The target is a YlxR family protein from Microbacterium, with the sequence: MEPVRTCVGCRTRAPRTALIRVVSRGLELVIDERKAAPGRGAWLHPSRECAENALRRRAFGRALRVSGPLDTQTFEEWLNGYGNKVNGSK

The starting design is a 75-residue minibinder: QRYNLSAESIKTIIDKYGNYMDDGFTTELKQKATTASRNDATAEAFFRDIADDIGGDDEEIGESYYNEIISYALQ

Co-folded model of the target and the binder:
């Protein structure tokens, strides 16, 4: 049986390989690219729709069980840069 | 004591739900499994943690899995 997770944006189950893992570090929301950081993680389709839905619903704080204001600025910057990957500060 | 928990029964529960749980949470579960069988309260907190992880932010999914785990543990 393949590993599945629940996307916090659309609330459907999807294969782990189709999702990104997001964690809190302190009170900051960060993407866990290695999918190995300790503690709780929230899972999300890497799509603008799912990311915006999760932010709008404040789903990350609930899924991560964080009881304080969660800083989503770094995550939002990643979202706004989606498709505009680094073009080489060289 | 309501639950017949041991290290083996804890491992069985982890294995049963492992494909639905968050990767980093599995490491946390291993640390908690040592204390999970101590009494009914620690067992139920352990079951709640599993269910909540599976449900993410969906309380209905989480509660459904909690009830299933409780039923399994009471066998």
């Amino acid at each position: 049986m393949e590993p599945v997770r629940t996307c916090v944006g659309c609330r459907t189950r999807a294969p782990r390989t189709a999702l990104i893992r997001v964690v809190s570090r302190g009170l900051e929301l960060v993407i866990d690219e290695r999918k190995a950081a300790p503690g709780r993680g929230a899972w999300l389709h890497p799509s603008r729709e799912c990311a915006e839905n999760a932010l709008r619903r404040r789903a990350f704080g609930r899924a991560l069980r964080v009881s304080g204001p969660l800083d989503t600025q770094t995550f939002e910057e990643w979202l706004n840069g989606y498709g505009n990957k680094v073009n080489g500060s060289k | 004591q309501r639950y017949n928990l041991s290290a083996e029964s804890i491992k069985t529960i982890i294995d049963k739900y492992g494909n639905y749980m968050d990767d980093g949470f599995t490491t946390e579960l291993k640390q908690k499994a040592t204390t999970a069988s101590r009494n009914d309260a620690t067992a139920e907190a352990f079951f709640r943690d599993i269910a909540d992880d599976i449900g993410g932010d969906d309380e209905e999914i989480g509660e459904s899995y909690y009830n299933e785990i409780i039923s399994y543990a009471l066998q």

The site is rich in arginine. Target Arg5, Arg11, Arg13 and Arg21 lie on strands, as does Trp43, while Arg16 and Arg62 lie on helices and Arg40 and Arg65 in loops. The helical binder meets this positive surface mainly through two stretches with several aspartates, residues 19 to 25 and 52 to 58. All structures and outcomes here are computed by a prediction model rather than measured, and real binding may differ.

## Step 1: position 25

Aspartate in place of Phe25, on the binder's second helix, is predicted to weaken binding. The phenylalanine ring rests against target Arg40, whereas the variant cannot be placed reliably on the target. Although aspartate could in principle pair with arginine, its charge appears to be a poor exchange for the ring's broad surface.

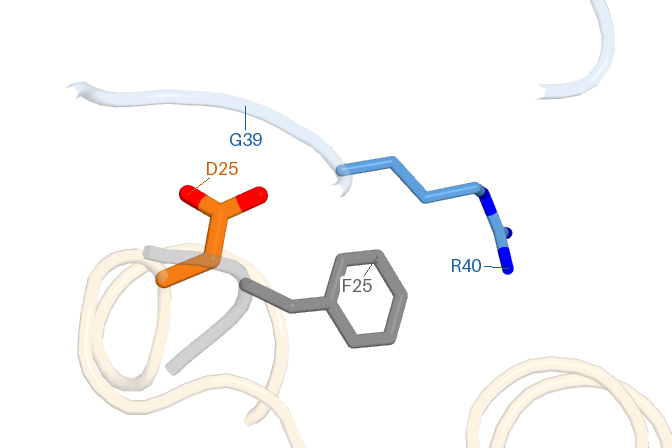
Aspartate in place of binder Phe25 near target Gly39 and Arg40, with the old side chain gray, the new one orange and target residues blue. Here and below, any dashes link polar atoms that lie close in one sampled model; the text follows the consensus of the predictions, so the two can differ.

## Step 2: position 25

Asparagine in place of binder Phe25 gives a predicted loss, with no dependable docking arrangement. Asparagine is neutral, so the two substitutions together suggest that the cost lies in removing the ring from target Arg40 more than in adding a charge.

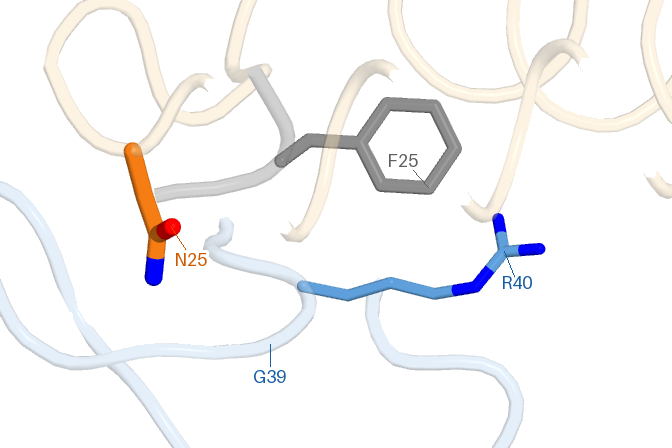
Asparagine in place of binder Phe25, superimposed on the earlier pose, with target Gly39 and Arg40.

## Step 3: positions 19 and 22

Glutamine in place of Asn19 and proline in place of Asp22, both in the loop before the binder's second helix, are expected to reduce affinity. Asn19 hydrogen-bonds with target Met1, Val4 and Arg5. Asp22 forms a salt bridge with target Arg21 and hydrogen-bonds to Trp43 and the Gly41 backbone. Proline cannot supply those side-chain bonds, but the variant's placement is uncertain and neither substitution is tested alone.

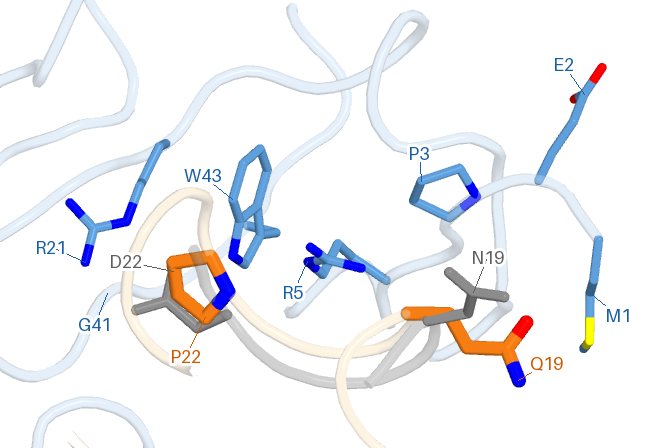
Glutamine and proline in place of binder Asn19 and Asp22, superimposed on the earlier pose, with target Met1, Arg5, Arg21 and Trp43.

## Step 4: position 23

With histidine in place of Asp23, the design is expected to be a weaker binder. This aspartate, on the binder's second helix, forms salt bridges with target Arg5 and Arg16 and lies against Trp43. The bulkier, largely neutral histidine probably cannot replace that charge pairing, and no convincing complex emerges. The starting design remains the running best.

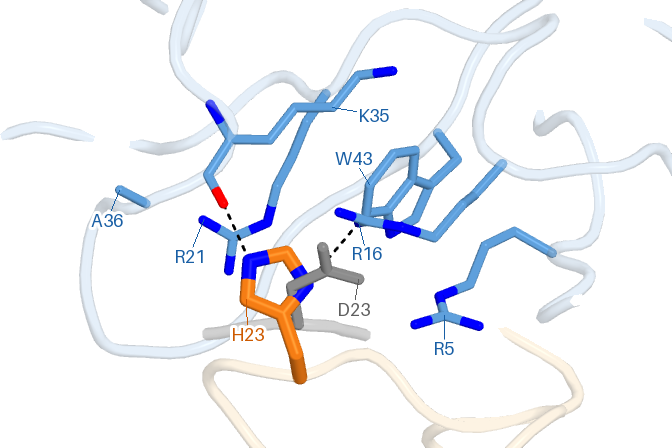
Histidine in place of binder Asp23 among target Arg5, Arg16 and Trp43.

## Step 5: position 20

Glutamate in place of binder Tyr20 is predicted to strengthen binding. This loop position trades packing against target Met1 and Val4 for a salt bridge with Arg13. Elsewhere, binder Asn19 loses contact with target Pro3, and binder Asp58 loses its salt bridge to target Arg11. The new charge pair seems to outweigh these costs, and Glu20 is carried forward in the running best.

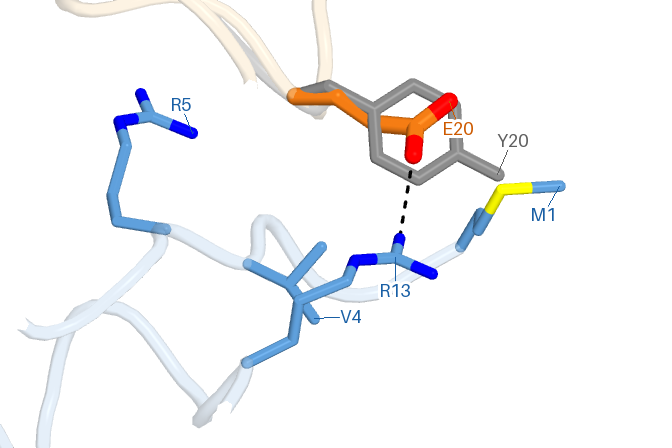
Glutamate in place of binder Tyr20 beside target Met1, Val4, Arg5 and Arg13.

## Step 6: positions 23 and 28

Glutamate in place of Asp23 and aspartate in place of Glu28, both on the binder's second helix, give a large predicted loss. Asp23 pairs with target Arg5 and Arg16, while Glu28 only grazes Arg40. The variant keeps the same charge yet has no well-defined placement, which suggests that side-chain length matters at one or both positions.

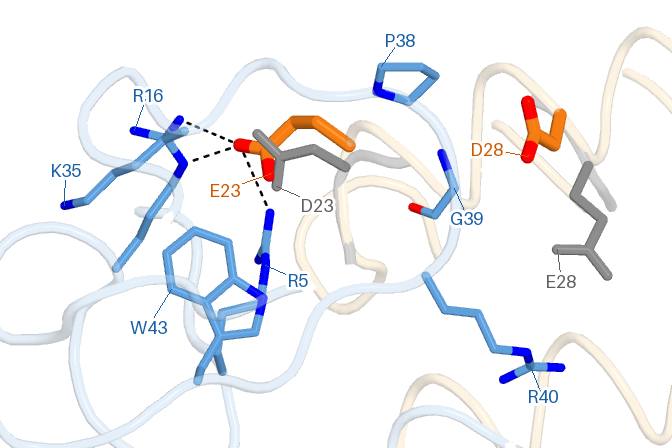
Glutamate and aspartate in place of binder Asp23 and Glu28, with target Arg5, Arg16 and Arg40.

## Step 7: positions 25 and 65

Serine in place of binder Phe25, together with phenylalanine in place of Tyr65 on the fourth helix, is expected to reduce affinity sharply. Phe25 lies against target Arg40, Tyr65 makes only marginal contact with target Arg13, and the variant's contacts cannot be assigned. Losing the ring at 25 is a plausible cause given the earlier steps, although removal of the tyrosine hydroxyl may contribute.

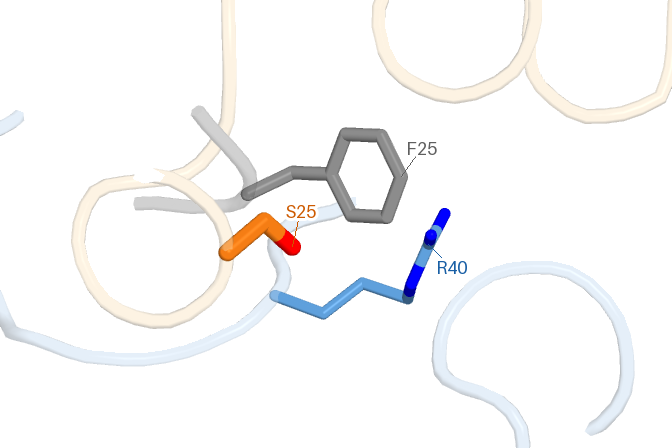
Serine in place of binder Phe25 next to target Arg40.

## Step 8: position 25

Tyrosine in place of binder Phe25 is predicted to weaken binding. The ring still rests on target Arg40 and the residue now hydrogen-bonds to it as well, while binder Asp23 gains packing against target Trp43. These apparently favorable contacts do not explain the result.

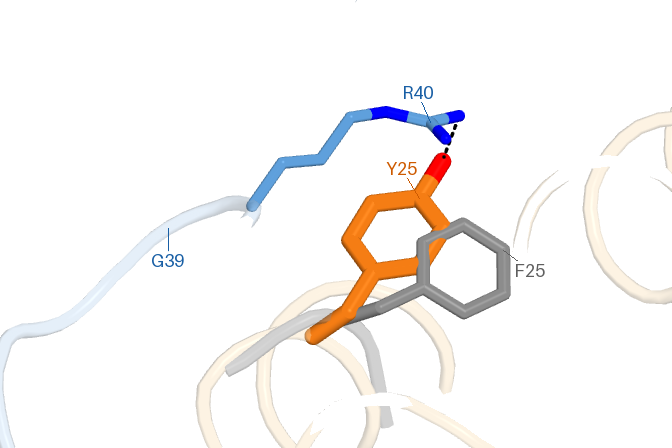
Tyrosine in place of binder Phe25 beside target Gly39 and Arg40.

## Step 9: position 55

Tyrosine in place of Gly55, on the binder's third helix, brings a predicted loss. Glycine only brushes target Thr6, and the much larger tyrosine scarcely reaches Arg11. Nearby, binder Asp57 loses its packing against target Ala59, so the added bulk may disturb the adjoining loop while offering little in return.

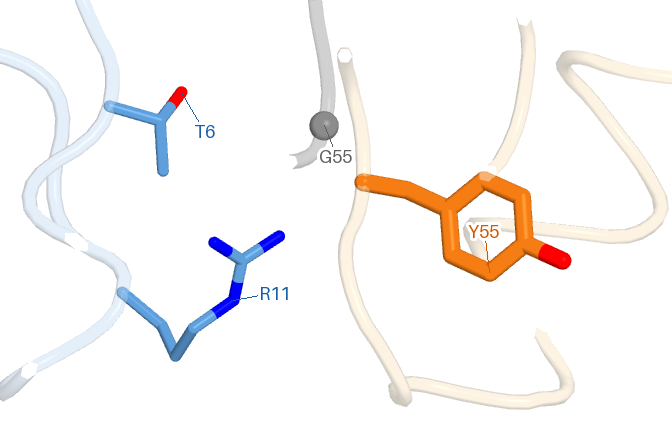
Tyrosine in place of binder Gly55 near target Thr6 and Arg11.

## Step 10: positions 20 and 28

With tyrosine in place of binder Glu20 and phenylalanine in place of Glu28, the design is expected to be a much weaker binder. The first substitution removes the salt bridge to target Arg13, and the second replaces an acid at the fringe of target Arg40. No reliable complex is obtained. Since the starting design docks with Tyr20, the reversion alone probably does not account for the whole effect.

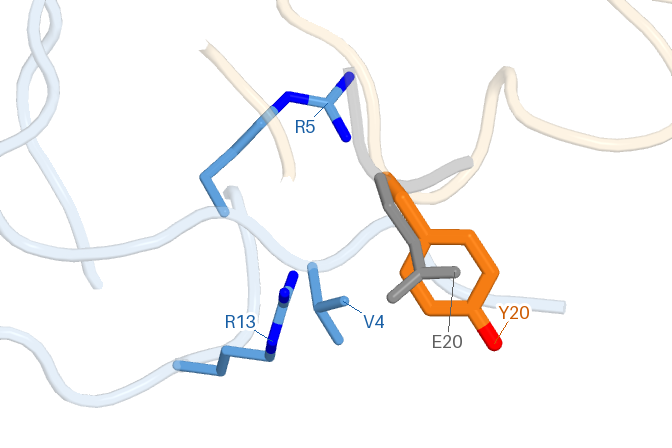
Tyrosine in place of binder Glu20 with target Val4, Arg5 and Arg13.

## Step 11: position 55

Glutamine in place of binder Gly55 is predicted to weaken binding greatly. Glycine has little contact with target Thr6, yet replacing it leaves the binder's position unresolved. Both an aromatic and a flexible polar residue fare worse here, suggesting a need for glycine's small size or backbone freedom.

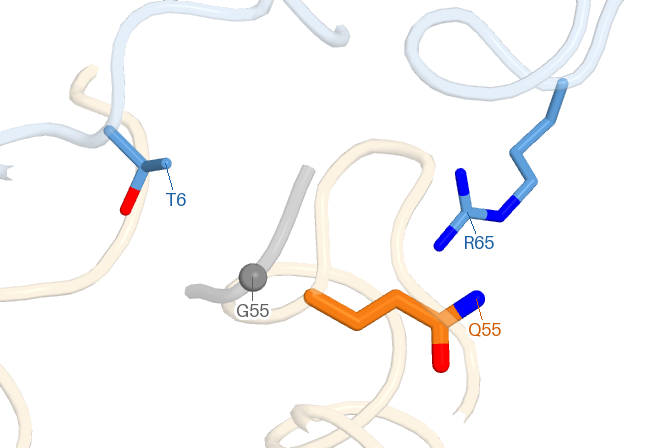
Glutamine in place of binder Gly55 near target Thr6 and Arg65.

## Step 12: positions 19 and 28

Leucine in place of binder Asn19 and tyrosine in place of Glu28 are expected to enhance affinity. Position 19 exchanges backbone hydrogen bonds with target Val4 and Arg5 for packing against Pro3, Arg16 and Trp43, whose nonpolar portions suit leucine. Tyr28 lies against target Gly39, whereas glutamate only skims Arg40.

The binder also shifts on the target. Its Tyr17 and Gly24 gain backbone hydrogen bonds to target Arg5 and Lys35, respectively, and its Asp52 gains a salt bridge to Arg40. The salt bridges from binder Glu20 to target Arg13 and from binder Asp22 to target Arg21 disappear, as does the bond from the binder's Met21 backbone to target Arg5. The benefit may come from this wider rearrangement and cannot be assigned to either substitution alone. Both join Glu20 in the running best.

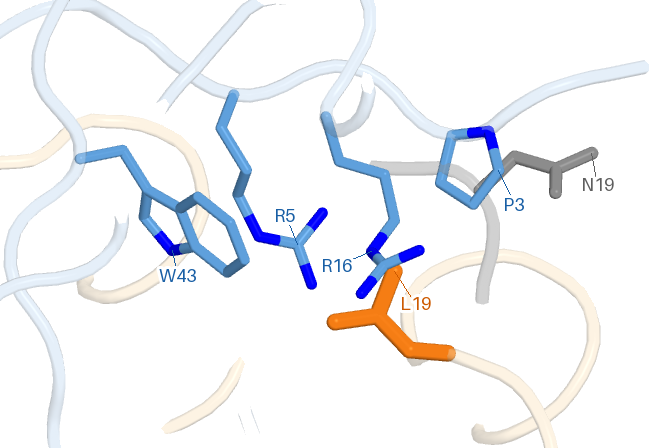
Leucine in place of binder Asn19, with the two designs superimposed, beside target Pro3, Arg5, Arg16 and Trp43.

## Step 13: positions 24 and 57

Aspartate in place of binder Gly24 and glutamate in place of Asp57 produce a large predicted loss. Gly24, on the second helix, bonds backbone to backbone with target Lys35. Asp57, in the loop after the third helix, pairs with target Arg57 and Arg62 and touches Ala59 and Ala63. A new side chain at 24 or a longer one at 57 could crowd these contacts, but the variant's geometry is uncertain and the effects cannot be separated.

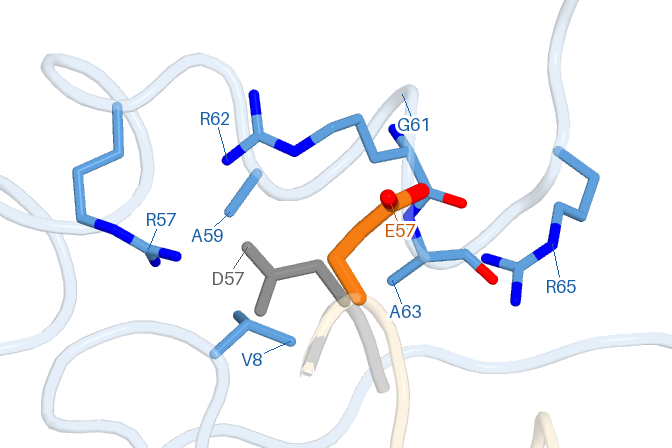
Glutamate in place of binder Asp57, superimposed on the earlier pose, with target Arg57, Ala59, Arg62 and Ala63.

## Step 14: position 57

Leucine in place of binder Asp57 yields a predicted gain. The salt bridges to target Arg57 and Arg62 are lost, and leucine sits against Arg62 and Ala63. The alanine and the arginine's hydrocarbon stem plausibly favor a nonpolar partner, which is less costly to remove from water. Binder Asp49 also gains a salt bridge to target Arg65 and binder Ile61 meets target Arg13, although binder Leu19 loses contact with target Pro3 and Arg16. Leu57 is retained in the running best.

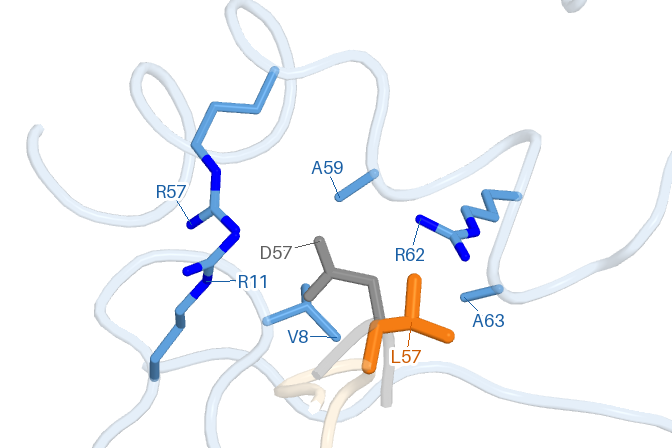
Leucine in place of binder Asp57 beside target Arg57, Ala59, Arg62 and Ala63.

## Step 15: position 58

Asparagine in place of binder Asp58 leaves predicted affinity essentially unchanged. The loop aspartate rests against target Arg11, whereas asparagine hydrogen-bonds to that residue's backbone, and binder Gly24 gains a backbone bond with target Ala36. The charge at 58 appears dispensable, but the running best keeps aspartate.

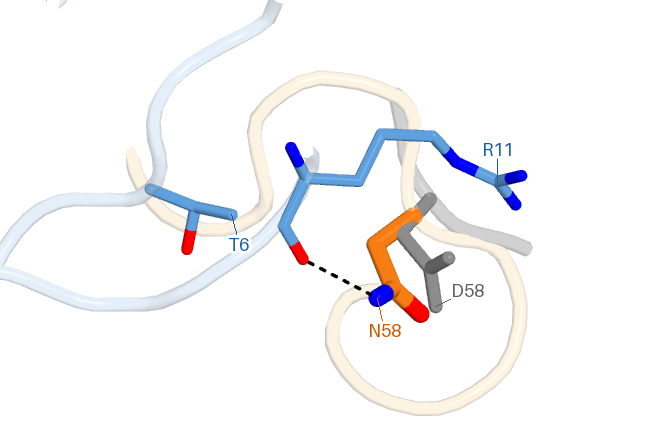
Asparagine in place of binder Asp58 near target Thr6 and Arg11.

## Step 16: position 48

Valine in place of Arg48, on the binder's third helix, is expected to reduce affinity substantially. Arg48 has only a glancing contact with target Arg65, which does not explain why the variant lacks a credible placement. Valine is a poor helix former and might unsettle the helix that presents binder Asp49 and Asp52.

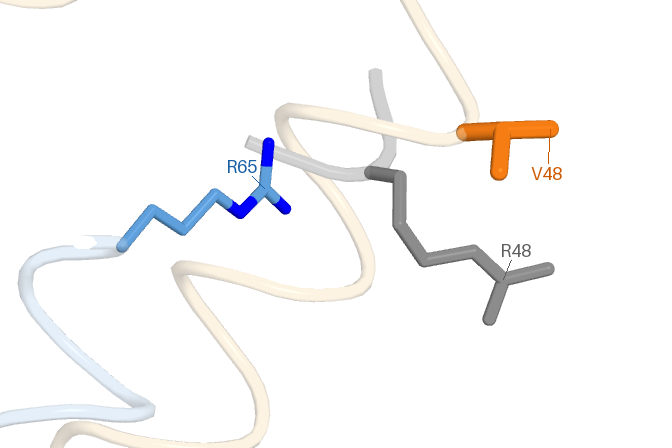
Valine in place of binder Arg48, superimposed on the earlier pose, with target Arg65.

## Step 17: position 23

With serine in place of binder Asp23, the design is expected to be a far weaker binder. In the shifted interface Asp23 simply lies against target Ala36, yet the variant cannot be docked with confidence. That contact alone does not explain the outcome. Aspartate may stabilize the start of its helix or complement the target's overall charge, in either case with a shape that glutamate might not match.

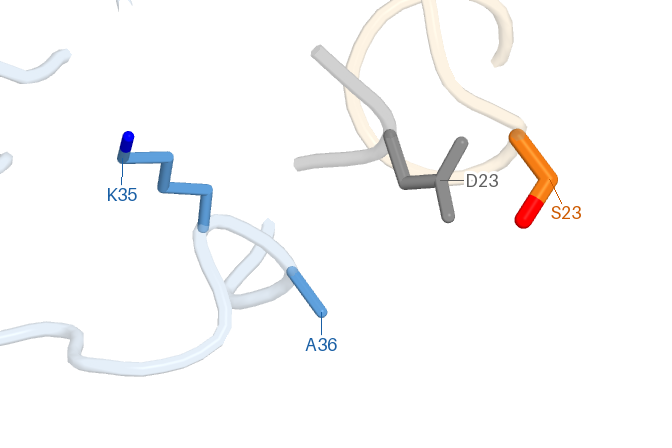
Serine in place of binder Asp23, superimposed on the earlier pose, with target Lys35 and Ala36.

## The final design and the target's preferences

The overall best is the design from step 14, which carries Leu19, Glu20, Tyr28 and Leu57. Its interface is modelled with confidence, and it is expected to be a much stronger binder than the starting design.

Its sequence is: QRYNLSAESIKTIIDKYGLEMDDGFTTYLKQKATTASRNDATAEAFFRDIADDIGGLDEEIGESYYNEIISYALQ

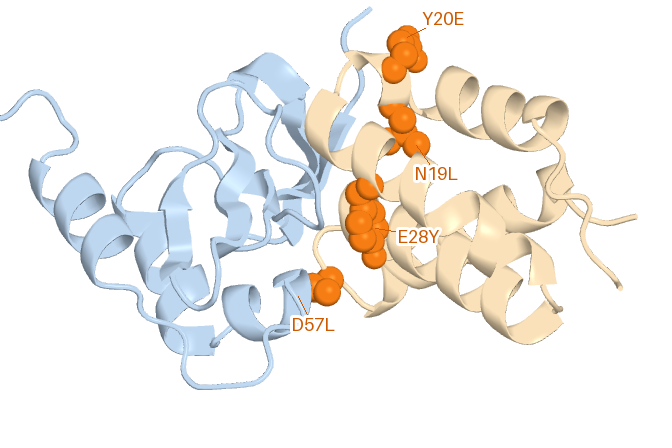
The whole final complex, with the target pale blue, the binder pale orange and side chains that differ from the start as orange spheres.

The predictions favor acids positioned to meet the target's arginines. Binder Asp22 pairs with target Arg5 and Arg16, binder Asp49 and Asp52 pair with target Arg40 and Arg65, and binder Asp53 hydrogen-bonds to target Trp43. The binder's backbone adds bonds from Tyr17 and Gly18 to target Arg5, from Met21 to Arg16, from Gly24 to Lys35 and from Ile54 to Thr6.

They also favor packing, even on so charged a surface. Leucine is preferred to aspartate at binder position 57, against target Arg62 and Ala63. Binder Thr27 and Tyr28 cover the target loop from Pro38 to Arg40, and binder Ile61 lies on target Arg13. Leu19 and Tyr28 are supported only as a pair, and neither Leu19 nor Glu20 is a main contact in the final arrangement.

Finally, the predictions favor keeping the binder's Asp23, Phe25, Arg48 and Gly55, despite their limited direct contact in the final complex. The substitutions to avoid are small polar residues or tyrosine at 25, histidine or serine at 23, valine at 48 and large side chains at 55, while position 58 accepts either aspartate or asparagine.